Biochemist: The target is the plasmid maintenance system killer protein from Bradyrhizobium: MNTFADERTEDVFHGRHRTDVPESVARRAARQIDILLAAARLEDCRIAGRGRIAKRRNTAPPTFCCNTEGQWWITFQWQLEKAVNIALEDTG

The starting nanobody, numbered sequentially along the chain, is: QVQLQESGGGLVQAGGSLRLSCAVSGSNIEALVMGWYRQAPGKQREFVASIALFGNTFYRDSVKGRFTISRDNAKNTVYLQMNSLKPEDTAVYYCNARVLPSRGSLDANEYWGQGTQVTVSS

The predicted pose of the binder on its target:
Amino acid sequence: MNTFADERTEDVFHGRHRTDVPESVARRAARQIDILLAAARLEDCRIAGRGRIAKRRNTAPPTFCCNTEGQWWITFQWQLEKAVNIALEDTG
Amino acid sequence: QVQLQESGGGLVQAGGSLRLSCAVSGSNIEALVMGWYRQAPGKQREFVASIALFGNTFYRDSVKGRFTISRDNAKNTVYLQMNSLKPEDTAVYYCNARVLPSRGSLDANEYWGQGTQVTVSS
Repeated sequence: MNTFADERTEDVFHGRHRTDVPESVARRAARQIDILLAAARLEDCRIAGRGRIAKRRNTAPPTFCCNTEGQWWITFQWQLEKAVNIALEDTG
Repeated sequence: QVQLQESGGGLVQAGGSLRLSCAVSGSNIEALVMGWYRQAPGKQREFVASIALFGNTFYRDSVKGRFTISRDNAKNTVYLQMNSLKPEDTAVYYCNARVLPSRGSLDANEYWGQGTQVTVSS
């Protein structure tokens, strides 16, 4: 089980340039991911979503998501007291 | 290779204060998610505090308002300021680091110090 679900998300978190992610999205996502990585409880992850975290239906293990900007979302799972499989997704 | 060395533990009376330090070598703490955990005799290791790369902090509820995690990037050191100490804070305190990005097992990229004893007498 990995911290990041893919290389794009890892690159965004570390501030590495991506042509497939708008710069404003990348900056906001990096801040949200930082919160998720430091969170001690699932409830703390609401800070990354500005008070709002949604649960994706019919996922196993449960997948949570929060909005970054427009059609861009961050998804993650909560396992062993930490956020795992963090992904930045373009839903549009 | 990341190495963590805790210091600053000791014996203190209830209501007193201690500051723990965690000196980090082998990596820049600006690239690490740092935290403190503790373990009392006969109990499971438990989360105390964490500090994210961009400065957000998180605390176990029982220590909020009494403990403050911080870091000094120039000294490559993370601190835990512990105020208003209670006997139930007695434990070995461990510094923790997560090296990011991590592509393998989280355990393989997670590092622990050897611990420092904090004893709070009533």

Structural biologist: Every structure and binding effect here is predicted from modelled interfaces, not measured.

Biochemist: Would E110N, in the binder's CDR3, be a step backward?

Structural biologist: No, a large predicted step forward, and it becomes the template. Glu110 forms a salt bridge with target Lys82, which asparagine only grazes. Meanwhile, binder Pro101 settles against target Thr3 and binder Arg103 pairs with target Asp11, so the gain may come from the loop repositioning.

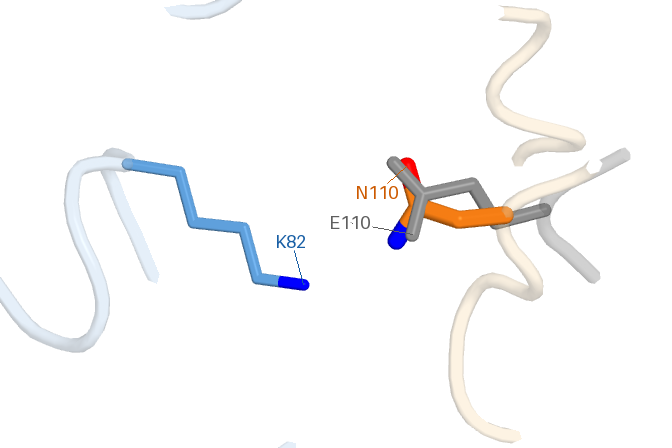
E110N beside target Lys82, with the old side chain gray, the new one orange and target residues blue. Throughout, dashed lines are the polar contacts of just the one model drawn; a bond that most other predictions lack is treated as absent in the text.

Biochemist: What does P101R, also in CDR3, do to complex formation?

Structural biologist: It is predicted to favour it, so we keep it. Proline rests on target Thr3 and Phe4, whereas arginine only brushes that region. Binder Arg103 loses its salt bridge, but binder Leu100 reaches target Phe4 and the Ser102 backbone bonds to target Asn2. Removing proline's constraint may help the loop fit.

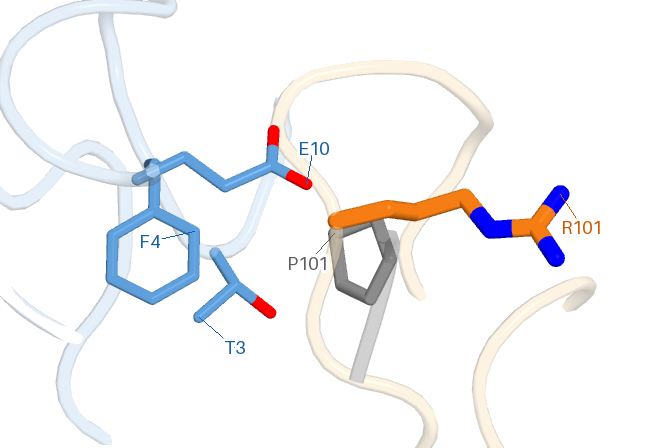
P101R with target Thr3, Phe4 and Glu10.

Biochemist: Is L106W, further along that loop, favourable for binding?

Structural biologist: No, it is computed to be unfavourable, and leucine stays. Both side chains touch target Met1, Leu80 and Lys82, but tryptophan loses Val84. Its rigid ring probably fits this patch less well.

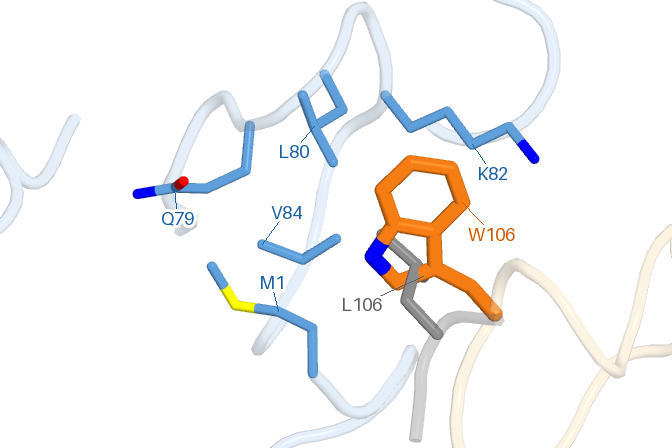
L106W with target Met1, Leu80, Lys82 and Val84.

Biochemist: Would N109D in CDR3 strengthen the grip?

Structural biologist: Yes, predicted binding strengthens, and the template takes it. Asparagine has no stable contact, aspartate just skims target Thr3, and binder Ser102 now meets target Glu10. These small changes don't clearly explain the gain.

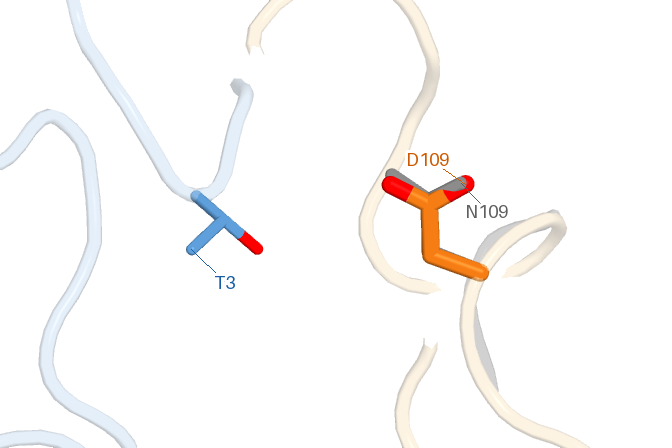
N109D near target Thr3.

Biochemist: If the template acquires N56T in CDR2, which way does binding move?

Structural biologist: Upward in the model, so it carries forward. Asparagine hydrogen-bonds to target Asp34 and touches Ile35. Threonine keeps both, adds a backbone bond to Asp34, and packs against Asp34 and Ala38. The binder's Gly55 backbone also engages Asp34, though CDR3 sheds some contacts. A compact side chain with both hydroxyl and methyl seems to suit this partly polar helix face.

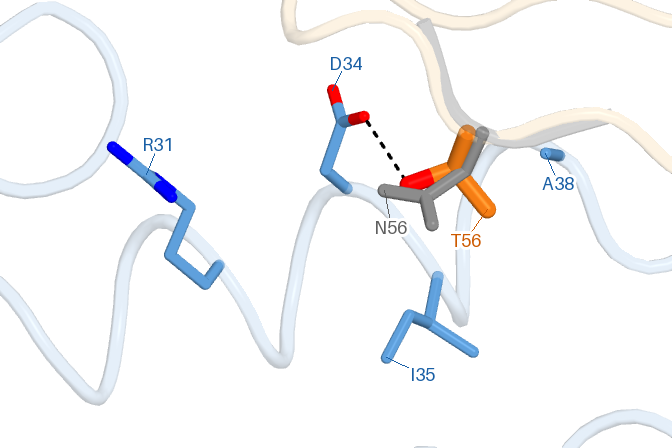
N56T with target Asp34, Ile35 and Ala38.

Biochemist: Does L53M in CDR2 retain, exceed or fall short of the template's binding?

Structural biologist: It is predicted to retain it, so we stay with leucine. Methionine preserves the contact with target Phe13 and the backbone bond to Asp34. Reaching target His14 as well brings no evident benefit.

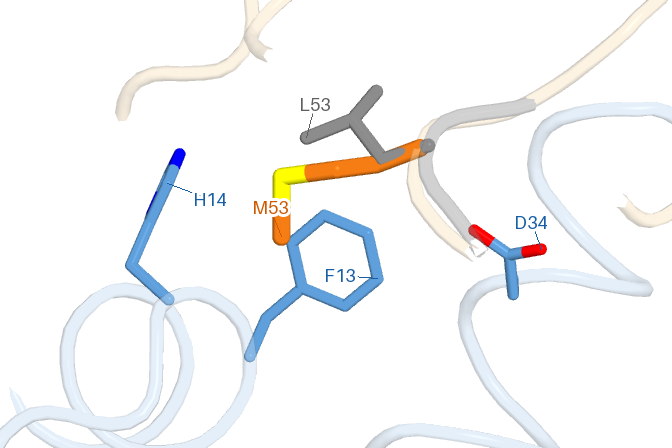
L53M with target Phe13, His14 and Asp34.

Biochemist: Would E30S+F54L+F58M be a setback?

Structural biologist: No, a predicted advance, and all three join the template. Position 30, in CDR1, makes no lasting contact either way. In CDR2, Leu54 keeps phenylalanine's contacts with target Phe13, Ala30 and Asp34, while Met58 holds target Ala38, Asp44 and Ile47 but releases Ile35 and Ala39. Binder Ala52 gains target Leu37, and binder Arg101 pairs backbones with target Thr3. Slimmer side chains may seat better, but no single swap can take the credit.

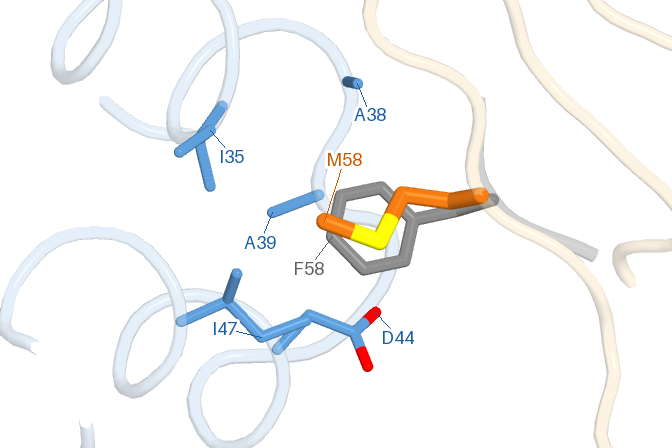
F58M with target Ile35, Ala38, Ala39, Asp44 and Ile47.

Biochemist: How does N110K affect complex formation?

Structural biologist: It is predicted to leave it much the same, and asparagine stays. Lysine turns a glancing contact with target Lys82 into two neighbouring positive charges, with no apparent penalty. Charge pairing seems not to be what this position needs.

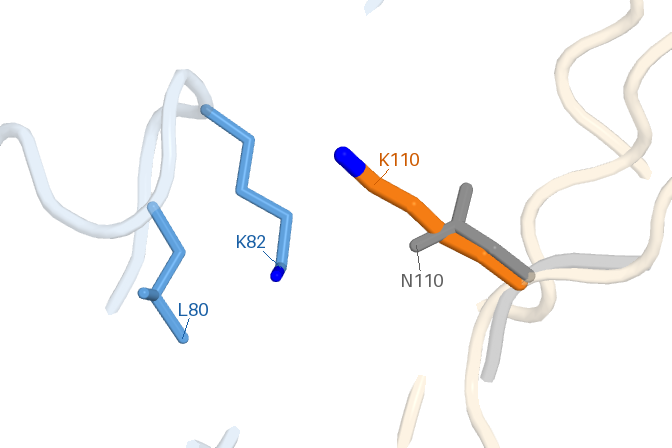
N110K with target Leu80 and Lys82.

Biochemist: Is R101H a favourable swap?

Structural biologist: It is neutral by prediction, so arginine remains. The backbone bonds to target Thr3 go, and histidine finds no stable partner. The earlier gain here may therefore owe more to losing proline than to adding arginine.

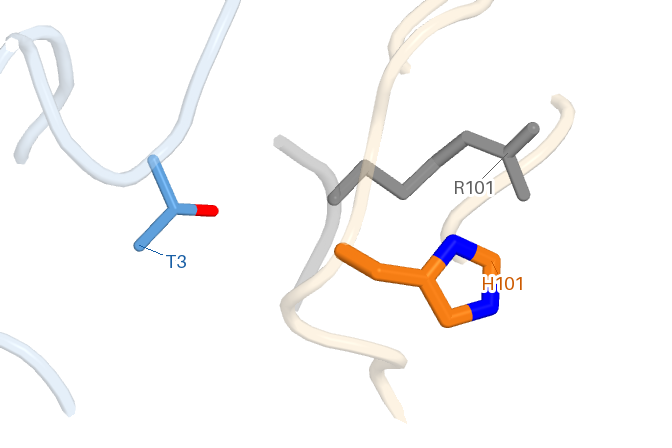
R101H near target Thr3.

Biochemist: Would S50Y in CDR2 tighten the hold?

Structural biologist: No, modelled binding stays roughly level, and we keep serine. Its hydrogen bond to the backbone of target Ala38 gives way to a ring lying across Ala38, Ala39 and Ala40, while binder Val33 loses target Leu37. It looks like an even trade.

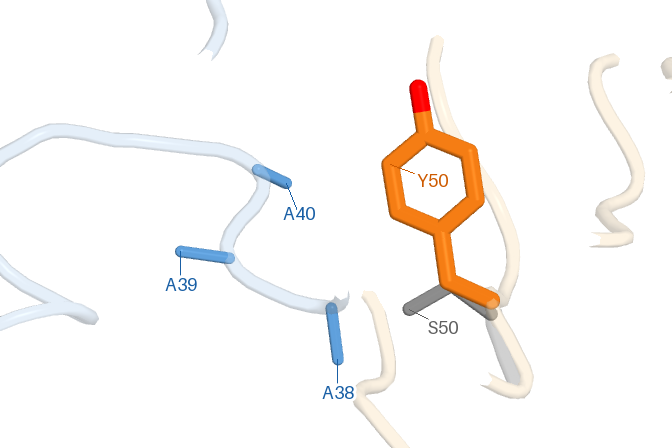
S50Y with target Ala38, Ala39 and Ala40.

Biochemist: Suppose the template takes L53Y+L100I+R103Q. Where does binding go?

Structural biologist: Sharply downward in the prediction, so none is kept. Tyr53 adds target His14 to leucine's contacts, Ile100 still touches target Phe4 and Leu37, and position 103 still only grazes target Asn2. However, binder Leu54 loses target Phe13, and binder Arg101 loses its backbone pairing with target Thr3. Both loops may be displaced, but the culprit can't be isolated.

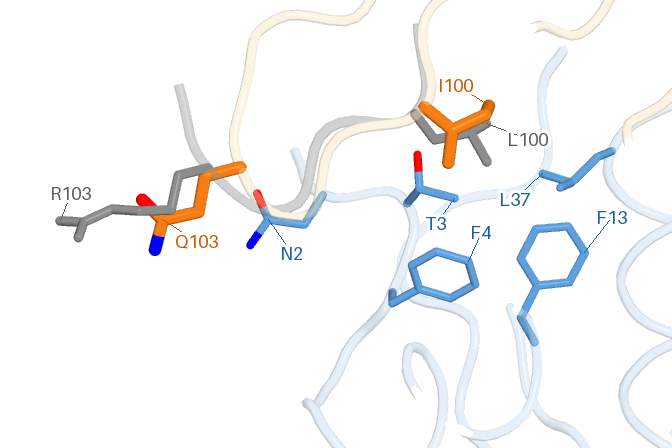
L100I and R103Q with target Asn2, Phe4 and Leu37.

Biochemist: Does R98D in CDR3 match, beat or trail the template?

Structural biologist: It matches it in predicted binding, and the template stands. Arginine bonds to the backbone of target Leu37 and leans on Lys82. Aspartate exchanges that for a salt bridge with Lys82, which again offers no net advantage.

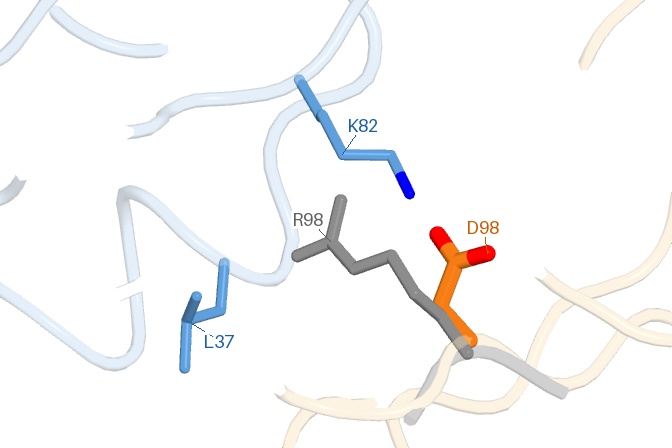
R98D with target Leu37 and Lys82.

Biochemist: Would L53R be a step backward?

Structural biologist: Yes, predicted binding worsens, so leucine stays. Arginine keeps the old contacts and adds hydrogen bonds to the backbone of target Phe13 and His14. But binder Ala52 loses target Leu37, binder Leu54 loses Phe13, and the backbone pairing with target Thr3 breaks. Since methionine is tolerated, arginine's charge or greater reach may be unsettling its neighbours.

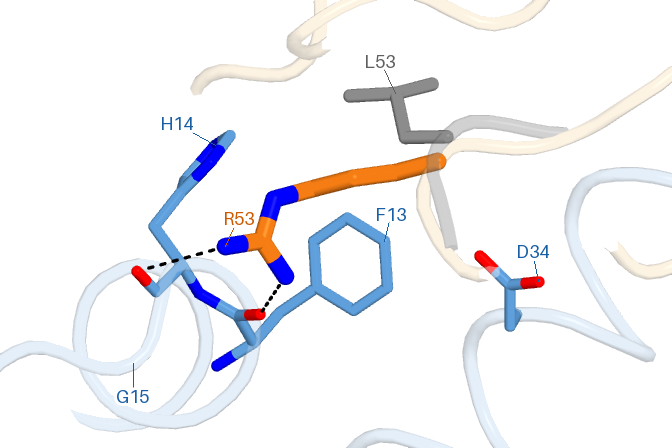
L53R with target Phe13, His14 and Asp34.

Biochemist: What do you expect of A52H+T56V+M58L, all in CDR2?

Structural biologist: Complex formation is predicted to be strongly disfavoured, and all three are dropped. The model finds no reliable binding arrangement, so the new contacts are unknown. In the template, Ala52 nestles against target Asp34, Leu37 and Ala38, where histidine might not fit. Valine lacks the hydroxyl Thr56 offers Asp34, and leucine reshapes the side chain facing target Ile47. Any of these could contribute.

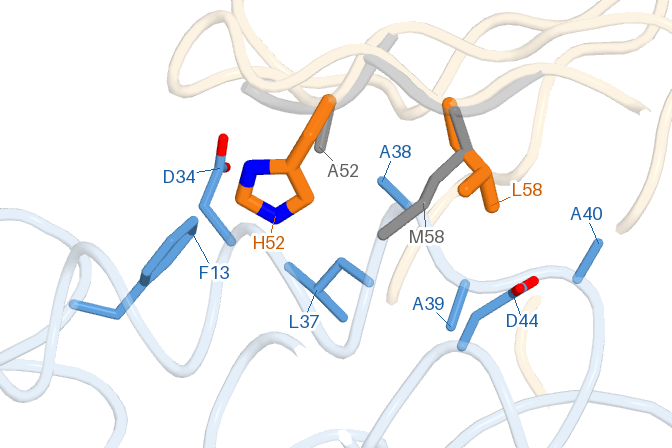
M58L and A52H laid onto the template's pose, with target Asp34, Leu37, Ala38 and Asp44.

Biochemist: Is L100E in CDR3 good for binding?

Structural biologist: It is computed to be neither good nor harmful, and leucine remains. Glutamate gives up target Leu37 but keeps Phe4, touches Thr3 and hydrogen-bonds to His14. The polar contact may offset the lost hydrophobic one.

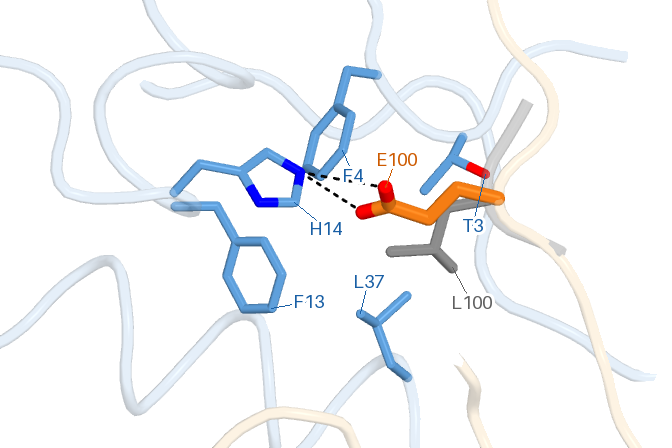
L100E with target Thr3, Phe4, His14 and Leu37.

Biochemist: Would R98Y strengthen the grip?

Structural biologist: No, predicted binding hardly moves, so arginine stays. Tyrosine still lies against target Lys82 but lacks the bond to the Leu37 backbone. With aspartate also tolerated, that bond appears dispensable.

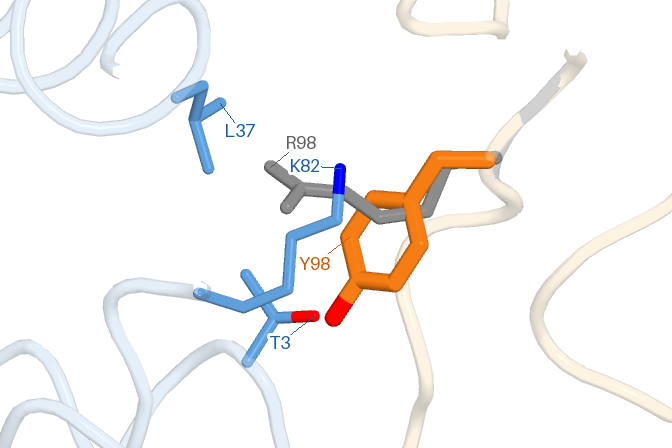
R98Y with target Leu37 and Lys82.

Biochemist: Which design is best overall?

Structural biologist: The one carrying E30S+F54L+N56T+F58M+P101R+N109D+E110N, with a confidently modelled interface and far better predicted binding than the start: QVQLQESGGGLVQAGGSLRLSCAVSGSNISALVMGWYRQAPGKQREFVASIALLGTTMYRDSVKGRFTISRDNAKNTVYLQMNSLKPEDTAVYYCNARVLRSRGSLDADNYWGQGTQVTVSS

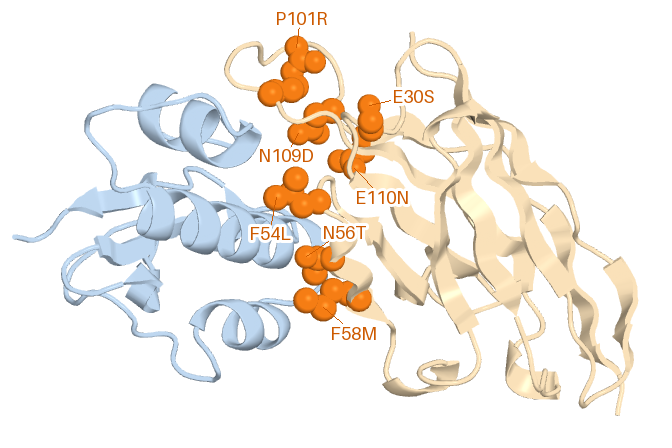
The final complex, with the target pale blue, the binder pale orange and changed side chains as orange spheres.

Biochemist: So what does this target want from a binder?

Structural biologist: The predictions favour a snug CDR2 against the target helix bearing Asp34, Ile35, Leu37 and Ala38. The backbone of binder residues 53 to 56 hydrogen-bonds to Asp34, helped by threonine's hydroxyl at 56. Around it sit a small alanine at 52, leucine or methionine at 53 and leucine at 54 against target Phe13, and methionine at 58 toward target Ile47. Binder Val33 and framework Phe47 add packing on target Leu37 and Ala40.

In CDR3, which meets the target's N-terminus, they favour arginine or histidine over proline at 101, aspartate at 109, and asparagine or lysine over glutamate at 110. Positions 50, 98 and 100 tolerate quite different side chains. The predictions argue against arginine at 53, tryptophan at 106, and the combinations L53Y+L100I+R103Q and A52H+T56V+M58L. They give no reason to chase a salt bridge with target Lys82, or new contacts that cost the neighbours their packing.